# Side-chain substitutions in a nanobody against a PRD domain-containing protein

The target is a PRD domain-containing protein from Bacillales.

Target sequence, possibly a single domain: MDKIELDERLALLQETEVITDKAVTVTVRTFERLARLLAKEDIVQGEMLFTHLSSAITRLERGEEIVGPSPEVLQQVKAAGYSDRTECEIAFIEQQYGNPLPDEEKNYLHLHYATVFQLNEGK

Starting nanobody, numbered sequentially along the chain: QVQLVESGGGLVQAGGSLRLSCVVSGSVFNVYLLGWYRQAPGKQRELVAAIILGYLIIYVDSVKGRFTISKDNAKKTVYLQMNSLKPEDTADYFCNLELYDPRNLEVWGQGTQVTVSS

The predicted pose of the binder on its target:
Amino acid sequence: MDKIELDERLALLQETEVITDKAVTVTVRTFERLARLLAKEDIVQGEMLFTHLSSAITRLERGEEIVGPSPEVLQQVKAAGYSDRTECEIAFIEQQYGNPLPDEEKNYLHLHYATVFQLNEGK
Amino acid sequence: QVQLVESGGGLVQAGGSLRLSCVVSGSVFNVYLLGWYRQAPGKQRELVAAIILGYLIIYVDSVKGRFTISKDNAKKTVYLQMNSLKPEDTADYFCNLELYDPRNLEVWGQGTQVTVSS
């Protein structure tokens, strides 16, 4: 996913009120940060991460809750070695959003960021 | 409407190999996990291996280096290759899907028995 594809997807979701204006702003800034950190214009499997993030911010703005991933799965994902870097990205997202994220939402971001870091940094 | 059907279990001697298959039928959306769990008699069900978001592979420590999870998207099938089997691997093996919508639905197969003799 590159910036053009992201903007097109978010504009459609925003126009149909599937996501909020705040969700668009936070997601775009998060994409731009991650593209710089990876030194890439096209983030492999970025669609899943950034669609999820825009939905997560929208849930928060609408007072909607989600059940987190199973603790056993989360433990194994965090052991893959991306946990500290993912927390840095979560801190950036919280700063852009203006509020803390619930643990359930942060835990799904651990799944997404571990996958994206592994795919975009080579093996 | 989603069904998981496991196969490939059986009796094998210690040090042997088995390959489990799980065929996924029906329409599935919003899957974050596709994987294998096992349950030995008198024990809680435990994670064995999983594929997260279609890419990230995880294993529990007790099977690392011996078991390999893989998938064939064209056949809608997930596999568990089990090598260097030990008597402690004896269990019912279950295929599982987990979803990340608000319902957090899980789908389970019926299981396939693996018995490892000394």

All structures and outcomes described here are computed predictions, and none has been measured.

## 1. Y100F + P102I

This pair of CDR3 substitutions underperforms in silico, so the starting nanobody remains the reference. Binder Y100 rests against target H52 and Y108; phenylalanine keeps both and also reaches R59 and I66. Position 102 only grazes the target, at V67 as proline and at E65 as isoleucine. Elsewhere, binder Y32 loses its hydrogen bond to the backbone of target S70. Either substitution could be responsible for the decline.

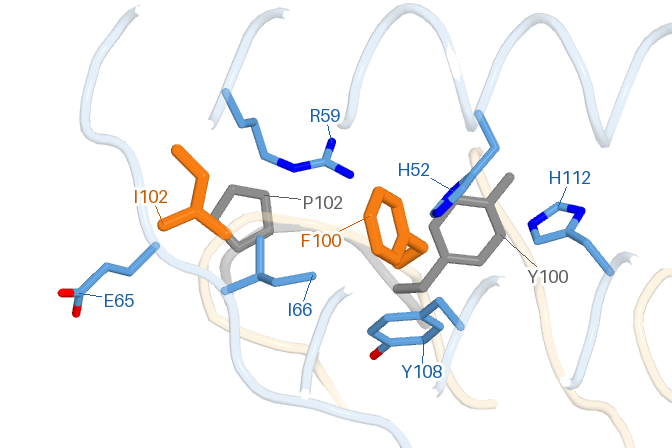
Y100F + P102I beside target H52, R59, E65, I66 and Y108, with old side chains in gray, new ones in orange and target residues in blue. Only one of the repeated predictions is pictured each time, with dashes for its possible hydrogen bonds; the text goes by what most predictions agree on, which may be fewer bonds.

## 2. Y55A

Y55A, in CDR2, is predicted to improve binding and becomes the reference. The tyrosine lies against target T115, Q118 and L119, whereas alanine retains only L119. Binder I58 also loses contact with target V73. These losses do not explain the gain, although the bulky ring may fit awkwardly against this helix.

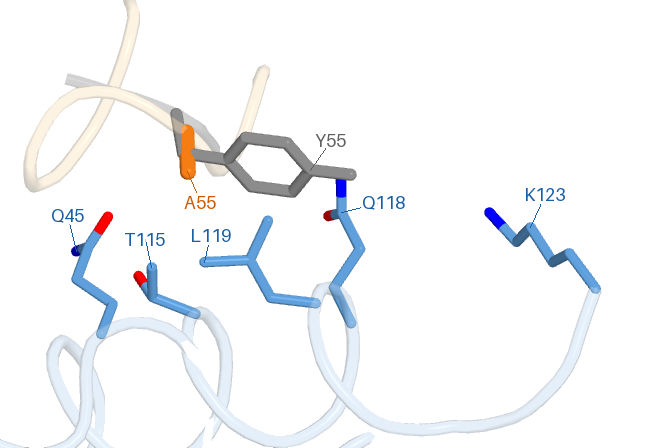
Y55A with target Q45, T115, Q118 and L119.

## 3. L56A + I57L

With these neighbouring CDR2 substitutions, predicted affinity falls sharply. In the reference, L56 meets target V77, A114 and T115, while binder I57 merely brushes target Q118. The mutant cannot be placed reliably on the target. Losing a leucine that bridges helical surfaces is the likelier cause, but the pair does not separate the two effects.

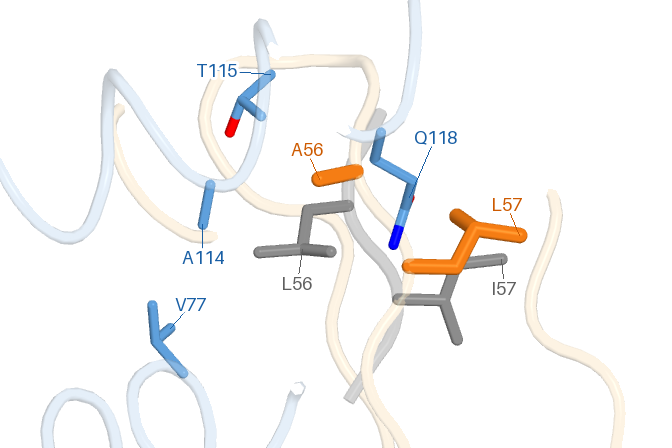
L56A + I57L with target V77, A114, T115 and Q118.

## 4. Y32E

Y32E, in CDR1, is predicted to be highly damaging. The tyrosine contacts target P69, Y108 and L111 and hydrogen-bonds to the S70 backbone. Glutamate gives these up and only skims target H52 and H112. Binder L53 also loses target L111, and binder N104 loses target V67, although binder I58 regains target V73. A plausible reason is that a carboxylate is costly to strip of water beside a largely nonpolar patch.

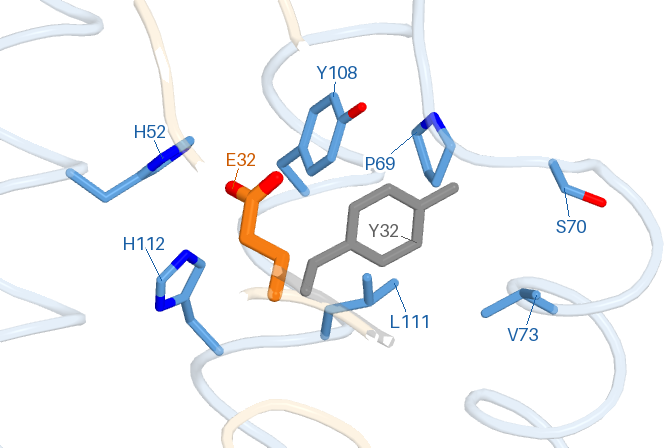
Y32E among target H52, P69, S70, Y108, L111 and H112.

## 5. L33V + L53A

Shortening these leucines in CDR1 and CDR2 gives a far poorer predicted binder. In the reference, L33 touches target V73. Binder L53 nestles among target M48, L111, H112 and T115, and its backbone hydrogen-bonds to target Q45. The mutant has no dependable modelled arrangement, so its contacts cannot be read. Both substitutions remove nonpolar surface, with the larger cut at position 53.

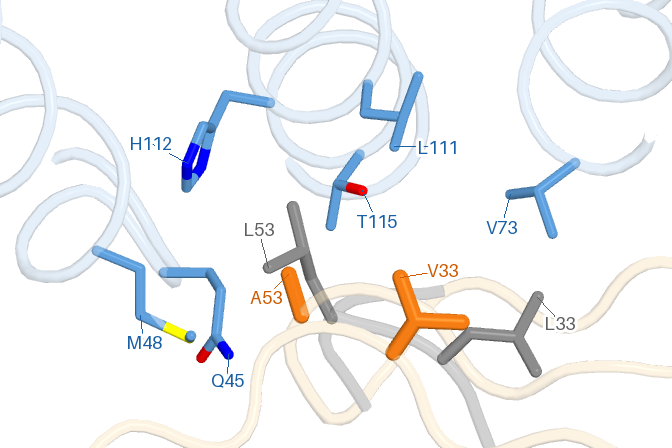
L33V + L53A with target Q45, M48, V73, L111, H112 and T115.

## 6. I58L + Y100F

This combination is predicted to be tolerated, with no clear gain, and is not carried forward. In CDR2, leucine at 58 contacts target Q76 and V77 just as isoleucine does. Binder F100 again adds target R59 and I66 to H52 and Y108. The tyrosine hydroxyl therefore looks dispensable in this background. That casts suspicion on P102I in the first mutant, though the backgrounds differ.

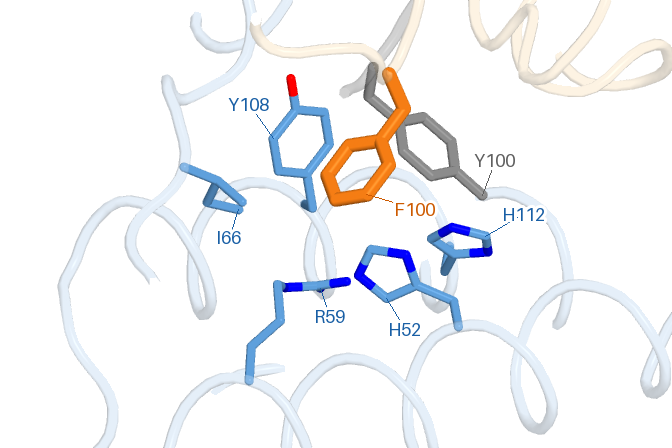
Y100F with target H52, R59, I66 and Y108.

## 7. L53A

On its own, L53A is predicted to impair binding severely. Alanine preserves the backbone hydrogen bond to target Q45 and the contact with T115, but no longer reaches M48, L111 or H112. Binder A55 picks up target Q45, while binder L47 and I58 lose target V73 and V77, respectively. The leucine appears to fill a pocket that a methyl group cannot. Its loss could be enough to account for the outcome of L33V + L53A.

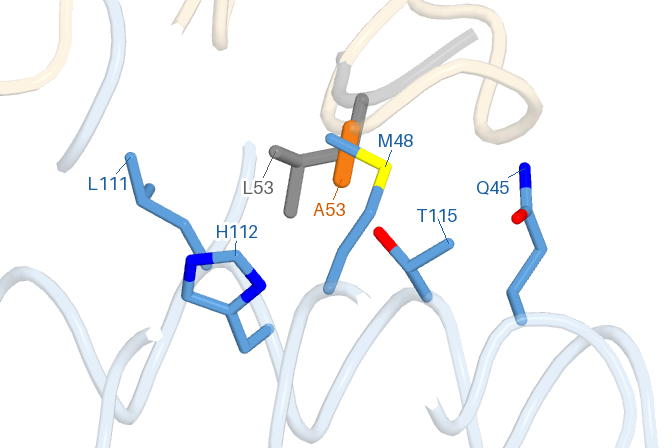
L53A with target Q45, M48, L111, H112 and T115.

## 8. P102K

P102K leaves predicted affinity about level, and the reference keeps its proline. That CDR3 residue lies at the fringe of target E65 and V67, and lysine makes only glancing contact with E65. Opposite charges might suggest a salt bridge, but none is modelled. A flexible, exposed lysine probably gains little by trading water for a nearby glutamate.

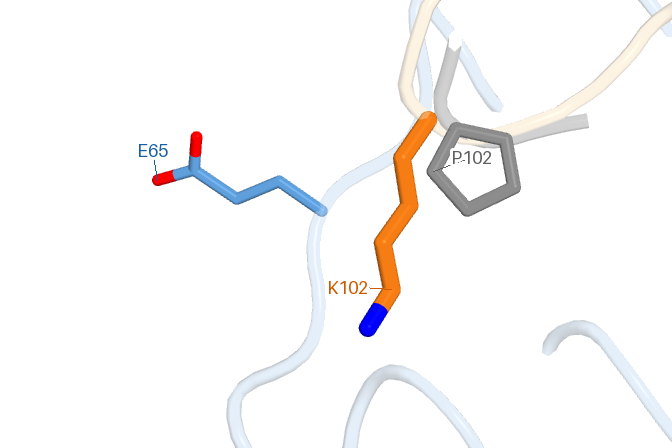
P102K beside target E65.

## 9. L56F + L105P

This mutant outperforms the reference in silico, and both substitutions are carried forward alongside Y55A. In CDR2, F56 keeps the leucine's contacts with target V77, A114 and T115 and extends to A80, Y82 and Q118. Binder I52 and I58 gain target V73, while I58 loses target V77 and binder N104 loses target V67.

Position 105, in CDR3, has no persistent target contact as either residue here. The broad ring spanning the helices is thus the more apparent explanation, although proline could contribute by restricting its loop.

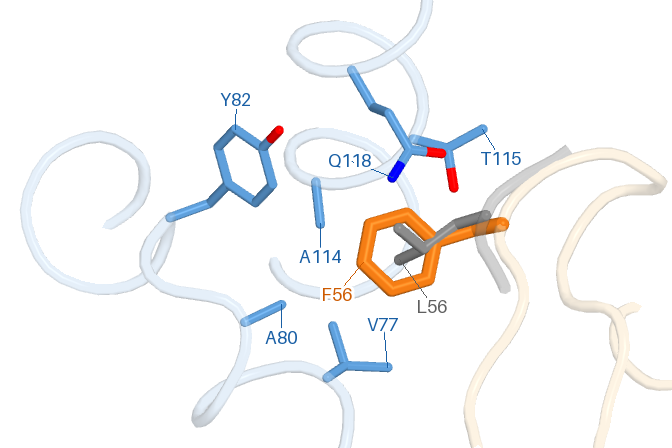
L56F among target V77, A80, Y82, A114, T115 and Q118.

## 10. L53V

Predicted affinity falls with L53V. In the new reference, L53 contacts target M48, H112 and T115 and makes its backbone hydrogen bond to Q45. Valine keeps all of these and even adds target L111, so the contacts alone do not explain the result. Being shorter and branched closer to the backbone, valine may fill the same pocket less snugly.

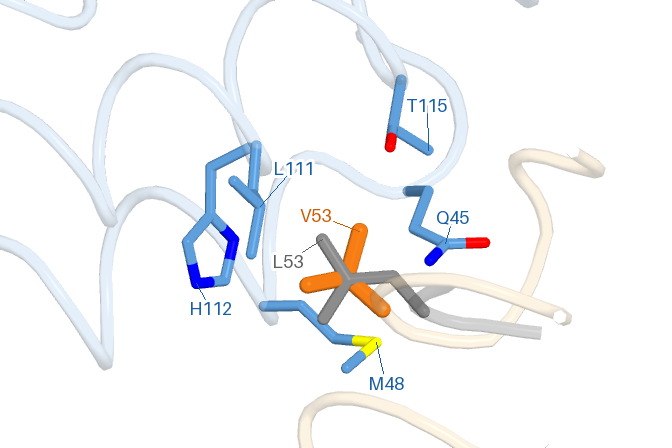
L53V with target Q45, M48, L111, H112 and T115.

## 11. L33S + I52G

Together these substitutions are predicted to be very damaging. In the reference, L33 in CDR1 and I52 in CDR2 both lean on target V73, and I52 also meets target L111. No trustworthy placement emerges for the mutant. Serine is small and polar, and glycine removes a side chain while loosening the backbone, so either could undo this hydrophobic cluster.

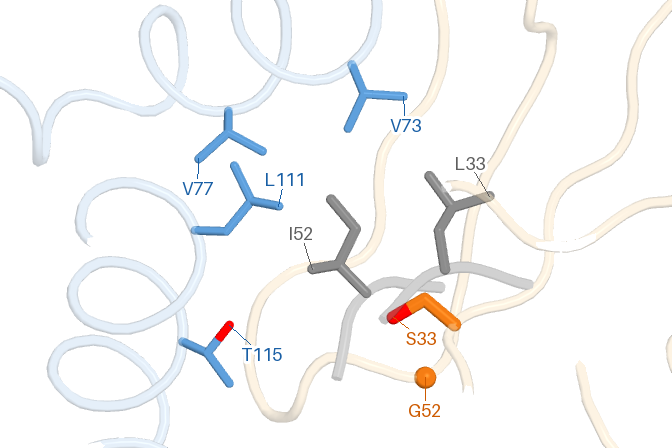
L33S + I52G laid onto the earlier design's pose, with target V73, V77, L111 and T115.

## 12. L33K + L53F

The mutant carrying L33K + L53F is a poorer predicted binder. Lysine still touches target V73. Phenylalanine retains the backbone bond to target Q45 and the contacts with M48, H112 and T115, and adds L111. No lost contact accounts for the decline. A charge beside a nonpolar side chain, a ring crowding the pocket, or both may be responsible.

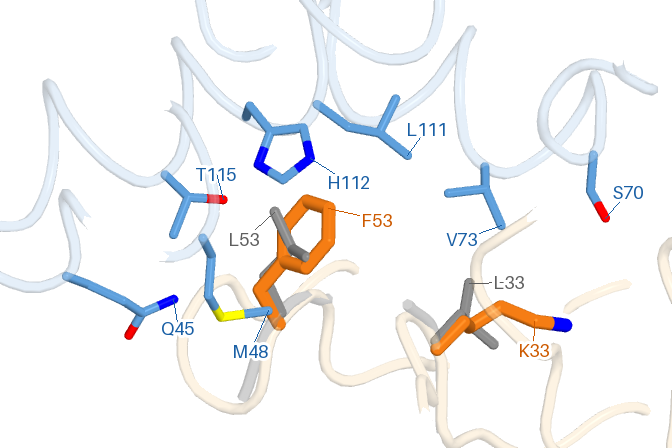
L33K + L53F with target Q45, M48, V73, L111, H112 and T115.

## 13. F56V

F56V underperforms in silico by a wide margin. Valine holds on to target T115 and Q118 but loses V77, A80, Y82 and A114. A new hydrogen bond from binder E98 to the backbone of target S70 does not compensate. This single substitution suggests that hydrophobicity alone is insufficient at position 56: the side chain must also reach across to the neighbouring helix.

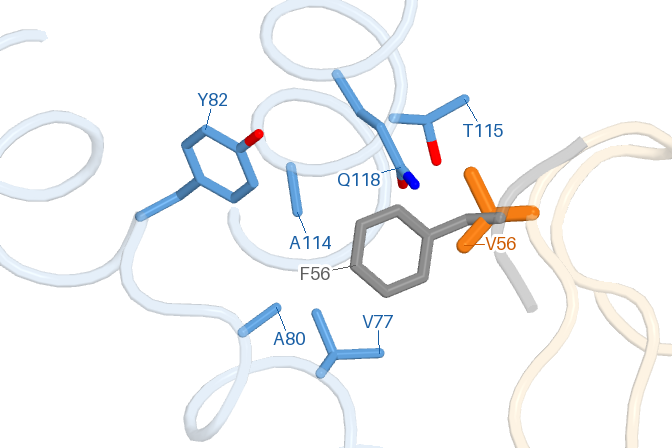
F56V with target V77, A80, Y82, A114, T115 and Q118.

## 14. Y32V

Y32V is predicted to be tolerated, performing about like the reference, which stays unchanged. Valine keeps target Y108 but gives up P69, L111 and the hydrogen bond to the S70 backbone. Binder E98 also loses a hydrogen bond to target S70. Since a small nonpolar residue serves here, the damage from Y32E probably reflects the introduced charge more than the missing ring.

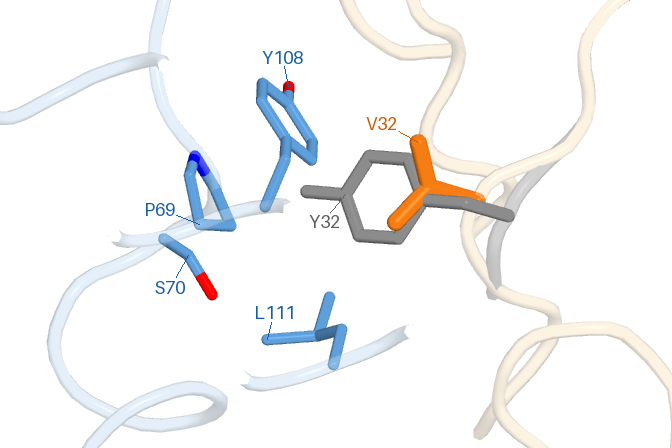
Y32V with target P69, S70, Y108 and L111.

## 15. I58M

I58M, in CDR2, is predicted to impair binding. Isoleucine sits against target V73 and Q76, whereas methionine keeps only Q76. Nearby, binder F56 loses target V77. Leucine is tolerated at 58 in an earlier double mutant, so a branched side chain may support this patch better than a flexible, unbranched one.

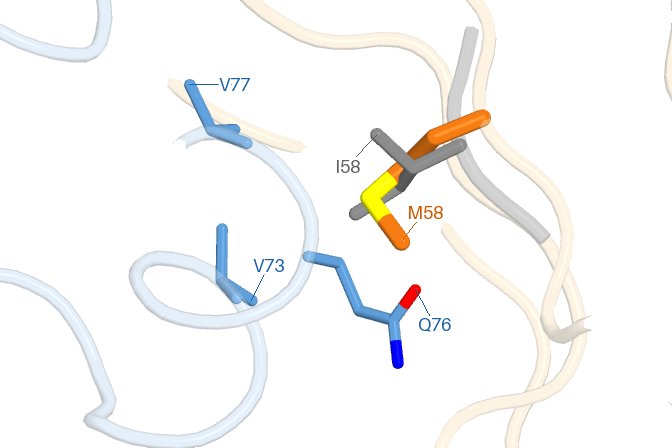
I58M with target V73, Q76 and V77.

## 16. L33V + D101G

This pair is predicted to be advantageous and becomes the reference. In CDR1, V33 maintains the leucine's contact with target V73. In CDR3, D101 has no lasting target contact, but G101 forms a hydrogen bond with target V67, backbone to backbone. Binder Y32 also changes partners, leaving target P69, S70 and L111 to hydrogen-bond with target H52 and H112.

Glycine may let CDR3 approach the target loop, and the smaller valine may give Y32 room to shift. Neither substitution is tested alone, so the credit belongs to the pair.

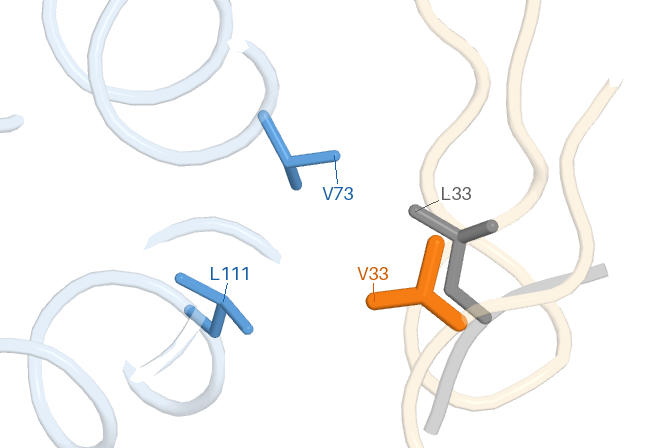
L33V with target V73 and L111.

## The resulting design

The best design overall carries L33V + Y55A + L56F + D101G + L105P. It is a far better predicted binder than the starting nanobody, and its interface is modelled with confidence.

Final sequence: QVQLVESGGGLVQAGGSLRLSCVVSGSVFNVYVLGWYRQAPGKQRELVAAIILGAFIIYVDSVKGRFTISKDNAKKTVYLQMNSLKPEDTADYFCNLELYGPRNPEVWGQGTQVTVSS

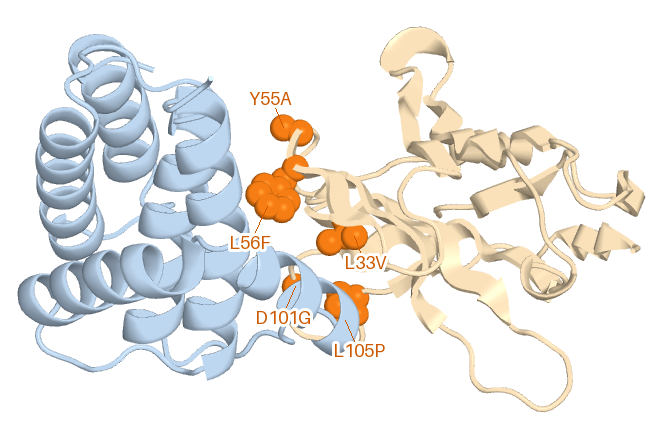
The whole final complex, with the target in pale blue, the binder in pale orange and the side chains that differ from the start as orange spheres.

## What the predictions favor

The predictions favor a hydrophobic CDR2 fitted closely to the target's helices. Binder position 53 does best with leucine, which sits among target M48, L111, H112 and T115. Position 56 favors a large nonpolar residue, with phenylalanine reaching from target V77 and Y82 to A114 and Q118. Branched nonpolar residues at binder 33, 52 and 58 surround target V73, while alanine is preferred to tyrosine at binder 55.

Polar contacts border this core in the final model. Binder Y32 hydrogen-bonds to target H52 and H112, binder Y37 and E98 to target S70, and binder Y100 to target R59 and E105. Binder G101 pairs with the backbone of target V67. The individual worth of these bonds is uncertain, and earlier references tolerate valine at 32 and, alongside I58L, phenylalanine at 100.

The predictions argue against shrinking binder residues 53 or 56, stripping 33 and 52 together, and placing glutamate at 32 or methionine at 58. They also disfavor L33K + L53F and Y100F + P102I, even though both pairs add contacts. On this target, a side chain's fit appears to matter more than how many residues it touches.